Side chains at a nanobody interface with an HSP20-like domain

The target is an ArsA HSP20-like domain-containing protein from Sulfolobaceae: MPAFRDLDELIKNLIKKEEEKLRRIEEEFEKEFKGFSSPLYSFRETDESYEYLIDMPKANLSTLKVESRPRKLYIACKTKDGKEYRLNITLPEDADPATMDVSKAKWLLKVTIKKRK

The starting binder is a 126-residue nanobody: EVQLVESGGGLVQAGGSLRLFCAASGFTDTYYILAWLRQAPGKRREWVADISRSGSAKYADSVKDRFTISRDNAKNTVSLQMNSLKPEDTAIYFCARSHVSLGPDEDDIDSAFDYWGQGTQVTVSS

Modelled complex:
């Protein structure tokens, strides 16, 4: 049956295309994580805010980048020995990124984000 | 292109007041704080005050209750109101940018700031 064989080839091509897509995603993920470290952090909730304490020993703070987006907190910083910290945190639904403050306590970064009223 | 430009320095008598301004331009949407630092002749650079984007301010103990830092996010400016000036306040004052608020006990101040102004001289005569 010609139509039946054409359907079988279509299914095989769709599977192959999906496998190639997954393979490309996997390669981009490995490339993005190569040479990076994910720093340890702790989370604390108060009545009015969320607090993140991020442990970044040997950080070169002149290279620190902190970005907030809806529901996301991104941190990147190089170390003095040439490695790079990267951290991506999903924020609680009621976190207001416009209120973000970043401070340092010894070798720890403290990120405070207030809750929306 | 990121630029920080200080103004408002000068000569003032002890007990007097002076207001410094820093105009910031070329900054992107990355979170940052703006700070004032100072360097007296023969001394290391010292953190004086900083202010976050949300308006949270911190001060060195030596200037607390005499200096006030203010920030206008719409104009990308920061100012430092300096009252009850003492000869010990004589220094070059720098405006600087960091991604993190520091305190007076930070040993590695210079490494935490990625952009600096040229500085403005404040001289307090006795």
């Amino acid at each position: 049956m010609p139509a039946f064989r054409d359907l079988d080839e279509l299914i095989k091509n769709l599977i192959k295309k999906e496998e190639e897509k997954l393979r490309r995603i996997e390669e981009e993920f490995e490339k993005e994580f190569k040479g990076f470290s994910s720093p340890l952090y702790s989370f604390r909730e108060t009545d009015e805010s969320y607090e993140y304490l991020i442990d970044m020993p040997k950080a070169n703070l002149s290279t620190l980048k902190v970005e907030s987006r809806p529901r996301k907190l991104y941190i990147a910083c190089k170390t003095k020995d040439g490695k790079e910290y990267r951290l991506n945190i999903t924020l609680p639904e009621d976190a207001d990124p416009a209120t973000m403050d970043v401070s340092k306590a010894k070798w720890l970064l403290k990120v405070t984000i207030k809750k929306r009223k | 292109e990121v630029q920080l430009v200080e103004s408002g320095g000068g000569l003032v008598q002890a007990g007097g007041s002076l207001r410094l301004f820093c105009a910031a331009s070329g900054f992107t949407d990355t979170y940052y704080i703006l700070a004032w630092l100072r360097q007296a002749p023969g001394k290391r650079r010292e953190w004086v005050a900083d202010i976050s984007r949300s308006g949270s301010a911190k001060y060195a103990d030596s200037v607390k209750d005499r200096f006030t830092i203010s920030r206008d996010n719409a104009k990308n400016t920061v100012s430092l109101q300096m009252n009850s000036l003492k000869p010990e306040d004589t220094a070059i004052y720098f405006c600087a940018r960091s991604h993190v608020s520091l305190g007076p006990d930070e040993d590695d101040i210079d490494s935490a700031f990625d952009y600096w102004g040229q500085g403005t001289q404040v001289t307090v005569s006795s």

The site includes two stretches of the target. One runs from helical Leu61 and Ser62 through Leu64 to strand residues Lys65 and Val66. The other runs from Met100 into a strand bearing Asp101, Val102, Ser103 and Lys104, with Leu109 nearby. Numbering is sequential along each chain and follows no antibody scheme.

All structures and binding effects here are predictions, not experimental findings. Each round makes one substitution in the template, the best binder so far.

Round 1 makes p.Tyr31Gly in CDR1, and the predicted interaction is undermined. The binder's Tyr31 lies against target Met100, Asp101 and Val102 and hydrogen bonds to the backbones of target Val66 and Val102. With glycine, the binder cannot be placed reliably, perhaps because the ring helps seat the loop. The template keeps tyrosine.

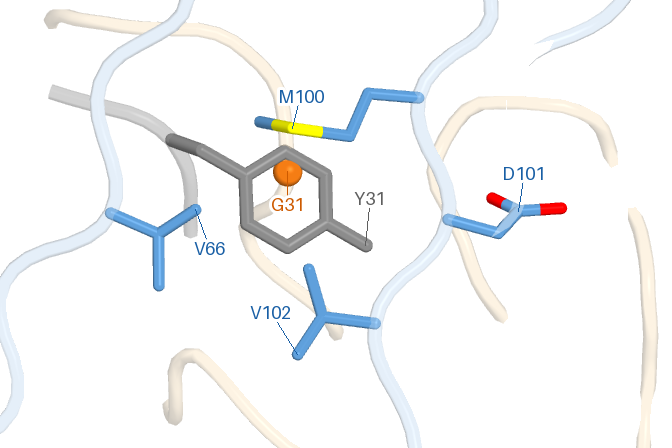
Close-up of p.Tyr31Gly, with the old side chain gray, the new residue orange, and target Val66, Met100, Asp101 and Val102 blue. Throughout, dashed lines are the polar contacts of just the one model drawn; only those that persist from model to model count as bonds in the text.

In round 2, p.Leu102Val in CDR3 probably leaves the modeled binder holding the target more tightly. Both side chains only graze target Leu61 and Lys104, so the contacts do not explain the gain. Valine enters the template.

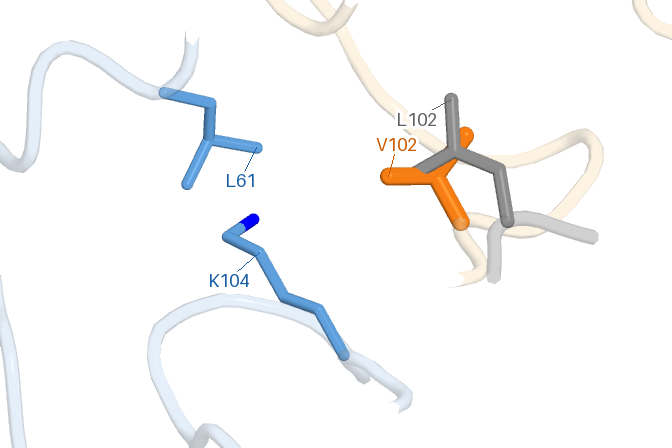
The p.Leu102Val substitution beside target Leu61 and Lys104.

In round 3, the modeled complex suggests that p.Tyr replacing threonine, p.Thr30Tyr, leaves binding about unchanged. Either CDR1 residue hydrogen bonds to the backbone of target Ser68. The ring adds packing against target Glu67, Ser68 and Met100, but more contact need not mean a better design. Threonine stays.

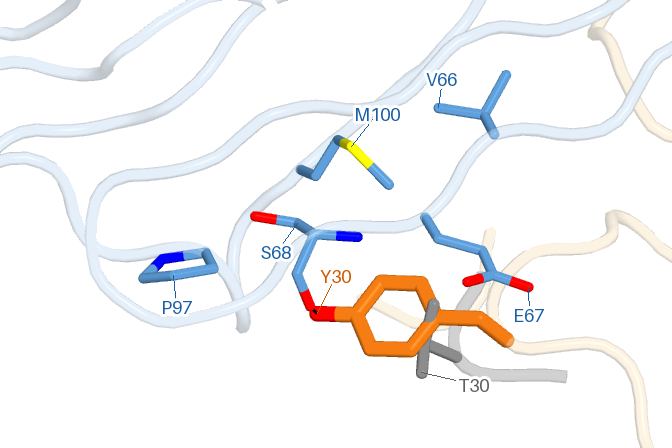
The p.Thr30Tyr substitution with target Glu67, Ser68 and Met100.

In round 4, the p.Ser54Gly variant seems, by prediction, to bind about as strongly as the template. In CDR2, both Ser54 and Ser52 lose their hydrogen bonds to target Asp101, while the binder's Lys58 gains a salt bridge to it. One polar partner may compensate for the others. The substitution is not kept.

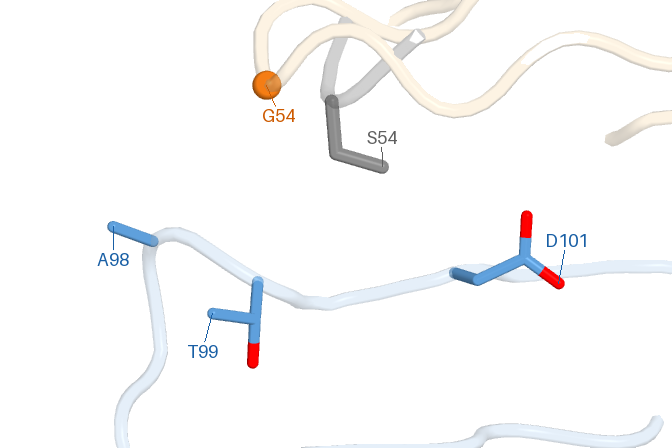
The p.Ser54Gly substitution near target Ala98, Thr99 and Asp101.

Round 5 brings p.His99Phe in CDR3, and judged against the template, the predicted hold is firmer. In the current template, histidine touches target Leu64 and Lys65 and hydrogen bonds to the backbone of Val66. Phenylalanine gives up that bond and rests against all three, suggesting that nonpolar packing is worth more here. It is carried forward.

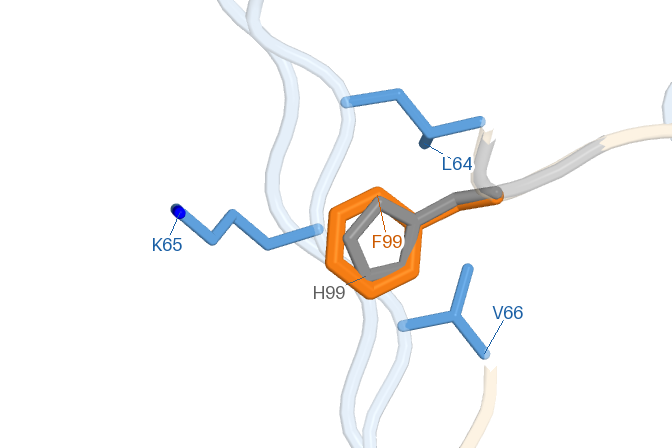
The p.His99Phe substitution with target Leu64, Lys65 and Val66.

After p.Phe99Arg in round 6, the modeled interface is plausibly less stable. Arginine touches target Leu64 and bonds to its backbone, but leaves Lys65 and Val66. The binder's Thr30 also loses its bond to target Ser68, and its Val100 and Ala112 part from target Leu61. A flexible, charged chain seems a poor substitute for the ring, which stays.

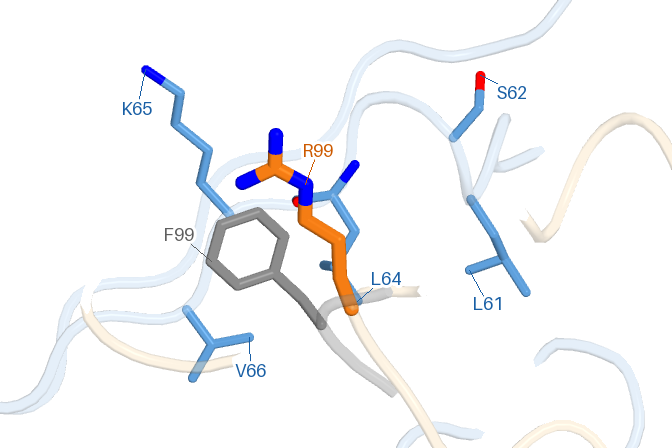
The p.Phe99Arg substitution with target Leu61, Ser62, Leu64, Lys65 and Val66.

Due to p.Tyr31Phe in round 7, the predicted interaction is reinforced. The ring still meets target Met100 and Val102, though the hydrogen bond to that valine and the contact with Asp101 go. The binder's Thr30 and Val100 also lose contact with target Ser68 and Leu61, respectively. These losses do not explain a gain, but the hydroxyl may cost more to remove from water than its bond repays. Phe31 joins the template.

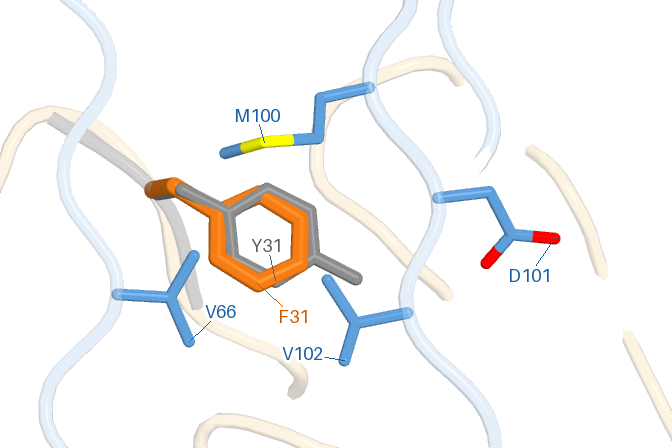
The p.Tyr31Phe substitution among target Val66, Met100, Asp101 and Val102.

In round 8, p.Phe31Leu is expected to leave the binder attached less tightly. Leucine keeps target Met100 but trades Val102 for Val66, Glu67 and Ser68. New contacts elsewhere, with target Thr99, Leu61 and Ser62, do not compensate. An aromatic ring may span this patch better, and Phe31 remains.

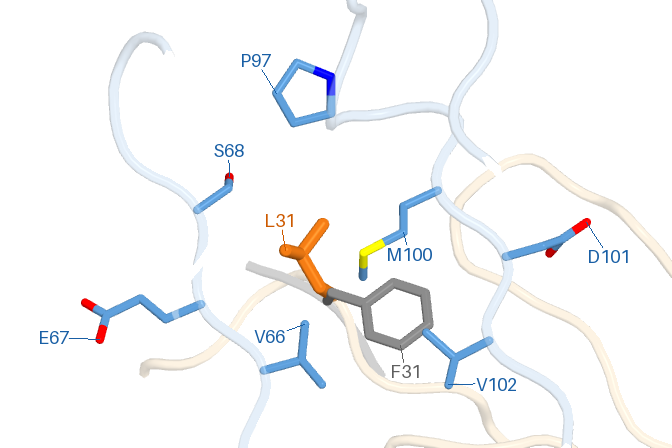
The p.Phe31Leu substitution with target Val66, Glu67, Ser68, Met100 and Val102.

In round 9, modeling suggests that p.Arg97Gly in CDR3 greatly loosens binding. The binder's Arg97 sits near the like charge of target Lys65, yet removing it leaves no dependable bound arrangement. The contacts do not explain this; arginine may support the loop's shape, or glycine may make it too mobile. Arginine is retained.

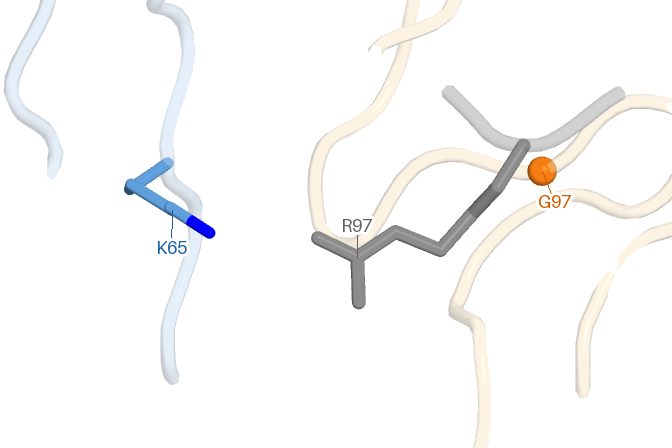
The p.Arg97Gly variant laid onto the earlier design's pose, with target Lys65.

In round 10, the p.Val102Tyr variant appears in the prediction to bind far less strongly than the template. The binder's valine only brushes target Leu61 and Lys104, but with tyrosine no convincing complex emerges. Since valine also outranks leucine, this position may have little room. Valine stays.

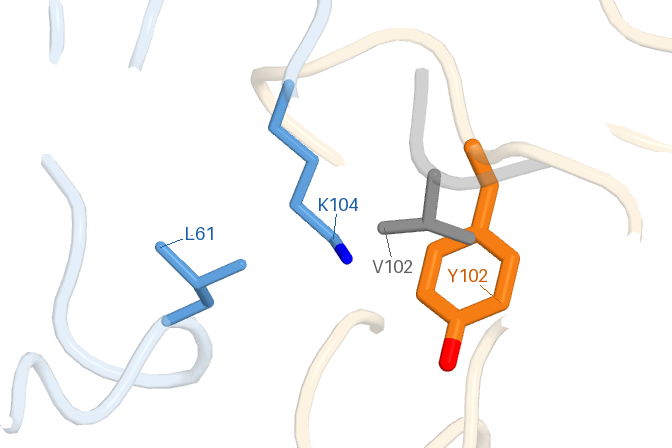
The p.Val102Tyr substitution beside target Leu61 and Lys104.

Round 11 makes p.Phe99Tyr, and the computed hold is far looser than the template's. Both rings lie against target Leu64, Lys65 and Val66, so the contacts offer no explanation. Burying the added hydroxyl may be costly. The template is unchanged.

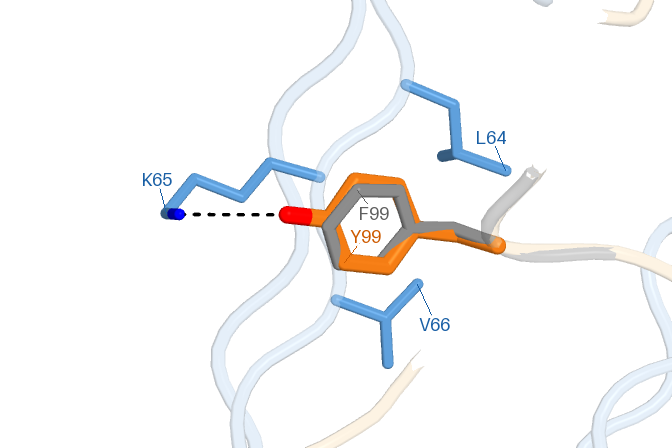
The p.Phe99Tyr substitution with target Leu64, Lys65 and Val66.

After p.Phe99His in round 12, the modeled interface is plausibly much less stable. Restoring the starting residue keeps contact with target Leu64 and Lys65 but drops Val66. As round 5 suggests, a smaller, more polar ring seems to cover this surface less well. Phenylalanine remains.

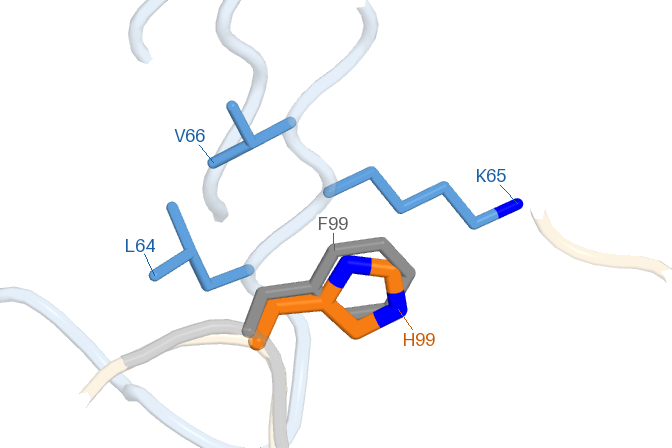
The p.Phe99His substitution with target Leu64, Lys65 and Val66.

Due to p.Ala112Tyr in round 13, the predicted interaction is undermined. This CDR3 alanine rests on target Leu61, and tyrosine reaches Lys104 too. Although contacts with target Ser68 and Thr99 appear elsewhere, backbone hydrogen bonds break between binder Ser101 and target Lys104 and between binder Ser111 and target Ser62. The bulk probably displaces the loop, and alanine is kept.

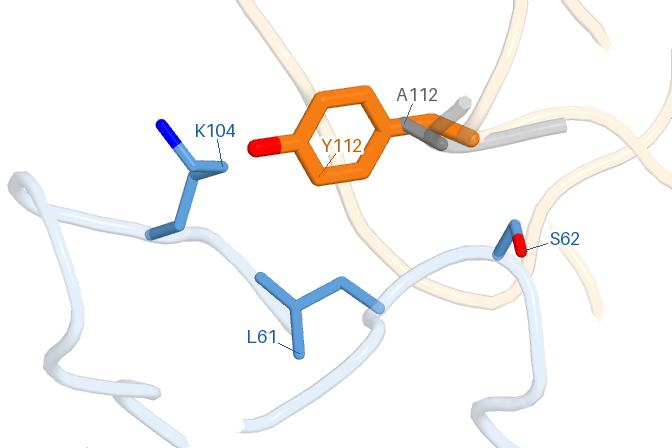
The p.Ala112Tyr substitution near target Leu61, Ser62 and Lys104.

In round 14, p.Lys58Tyr in CDR2 probably leaves the modeled binder gripping far less tightly. In this template Lys58 forms a salt bridge with target Asp101, which tyrosine replaces with a hydrogen bond. The binder's Thr30 regains its bond to target Ser68, but its Ser101 loses the backbone bond to target Lys104. Charge pairing seems to matter here, and lysine stays.

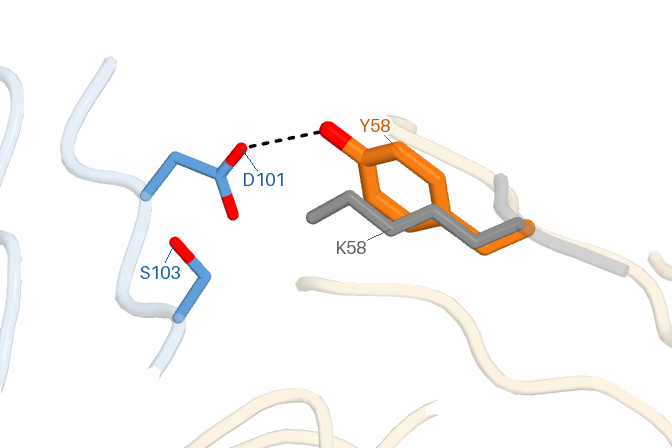
The p.Lys58Tyr substitution with target Asp101 and Ser103.

In round 15, the modeled complex suggests that p.Phe99Met greatly loosens binding. Methionine still meets target Leu64, Lys65 and Val66, and the binder's Asp114 gains contact with target Ser62. The contacts leave the loss unexplained, though a flexible chain may pack less well than a rigid, flat ring. Phe99 is retained.

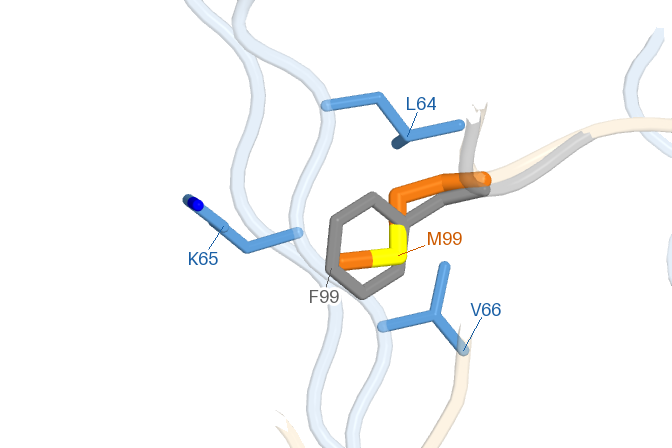
The p.Phe99Met substitution with target Leu64, Lys65 and Val66.

In round 16, the p.Ser111Gly variant is predicted to bind more strongly than the template. Either CDR3 residue makes the same backbone hydrogen bond with target Ser62, so no new contact accounts for the gain. Glycine may let the loop turn with less strain. It is carried forward.

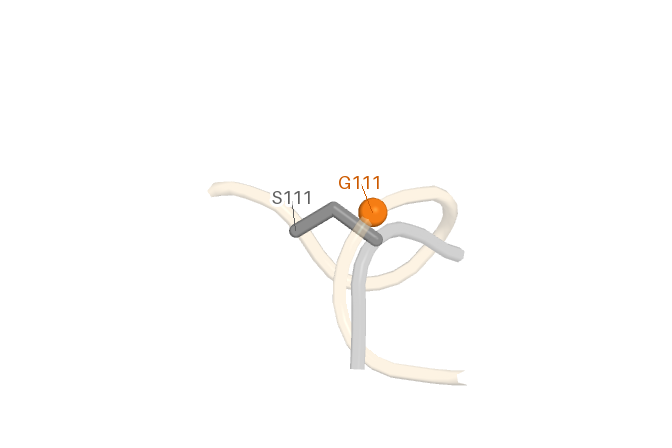
The p.Ser111Gly substitution, with no target residue near enough to draw.

Round 17 makes p.Val100Tyr in CDR3, and judged against the template, the predicted hold is far looser. Valine nestles among target Leu61, Leu64, Val102, Ser103, Lys104 and Leu109, whereas tyrosine misses Ser103 and Leu109. The binder's Phe31 gains target Val66, but its Ser101 and Gly111 lose backbone bonds to target Lys104 and Ser62, and its Ala112 leaves target Leu61. The ring is probably too large to fit, and valine stays.

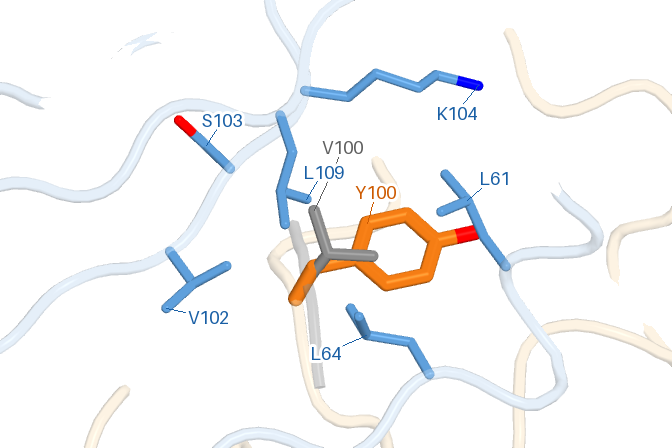
The p.Val100Tyr substitution among target Leu61, Leu64, Val102, Ser103, Lys104 and Leu109.

After p.Asp114Lys in round 18, the modeled interface is plausibly much less stable. This CDR3 position still touches target Ser62 but loses its salt bridge to target Lys65. The bridge from binder Lys58 to target Asp101 also goes, and a new one from binder Asp108 to target Lys80 does not compensate. Reversing the charge likely turns attraction into repulsion. Aspartate remains.

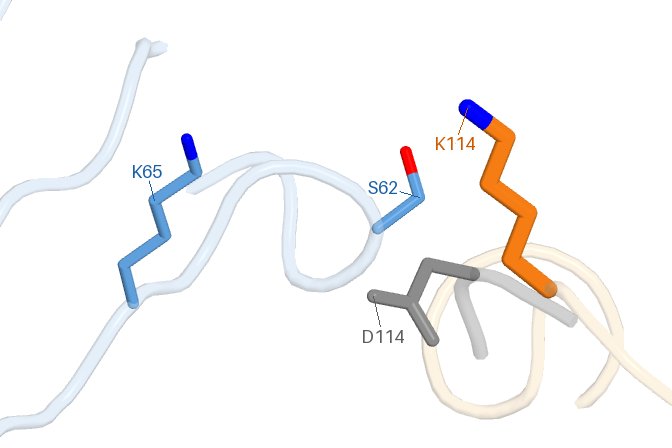
The p.Asp114Lys substitution beside target Ser62 and Lys65.

The best design overall combines p.Tyr31Phe, p.His99Phe, p.Leu102Val and p.Ser111Gly. Its interface is modeled with confidence, and its predicted binding is far better than that of the start.

Its sequence is: EVQLVESGGGLVQAGGSLRLFCAASGFTDTFYILAWLRQAPGKRREWVADISRSGSAKYADSVKDRFTISRDNAKNTVSLQMNSLKPEDTAIYFCARSFVSVGPDEDDIDGAFDYWGQGTQVTVSS

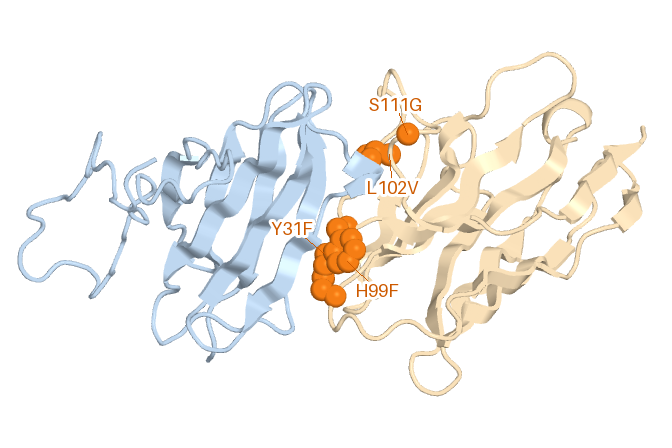
The whole final complex, with the target pale blue, the binder pale orange and the side chains that differ from the start as orange spheres.

Against this target, the predictions favor a closely fitted nonpolar center. The binder's Phe31 covers target Met100 and Val102, its Phe99 lies along target Leu64 to Val66, and its compact Val100 sits between the two stretches. Backbone hydrogen bonds tie binder Ser101 to target Val102 and Lys104, and binder Gly111 to target Ser62. Around these, the binder's Lys58, Glu106 and Asp114 pair with target Asp101, Lys104 and Lys65, respectively, although Glu106 is never varied.

On the binder, the predictions favor phenylalanine over the polar and aliphatic alternatives tried at 31 and 99, small residues at 100, 102, 111 and 112, and keeping Arg97 despite its like-charged neighbor. They disfavor a bulky ring at 100, 102 or 112, loss of the positive charge at 58, and reversal of the negative charge at 114.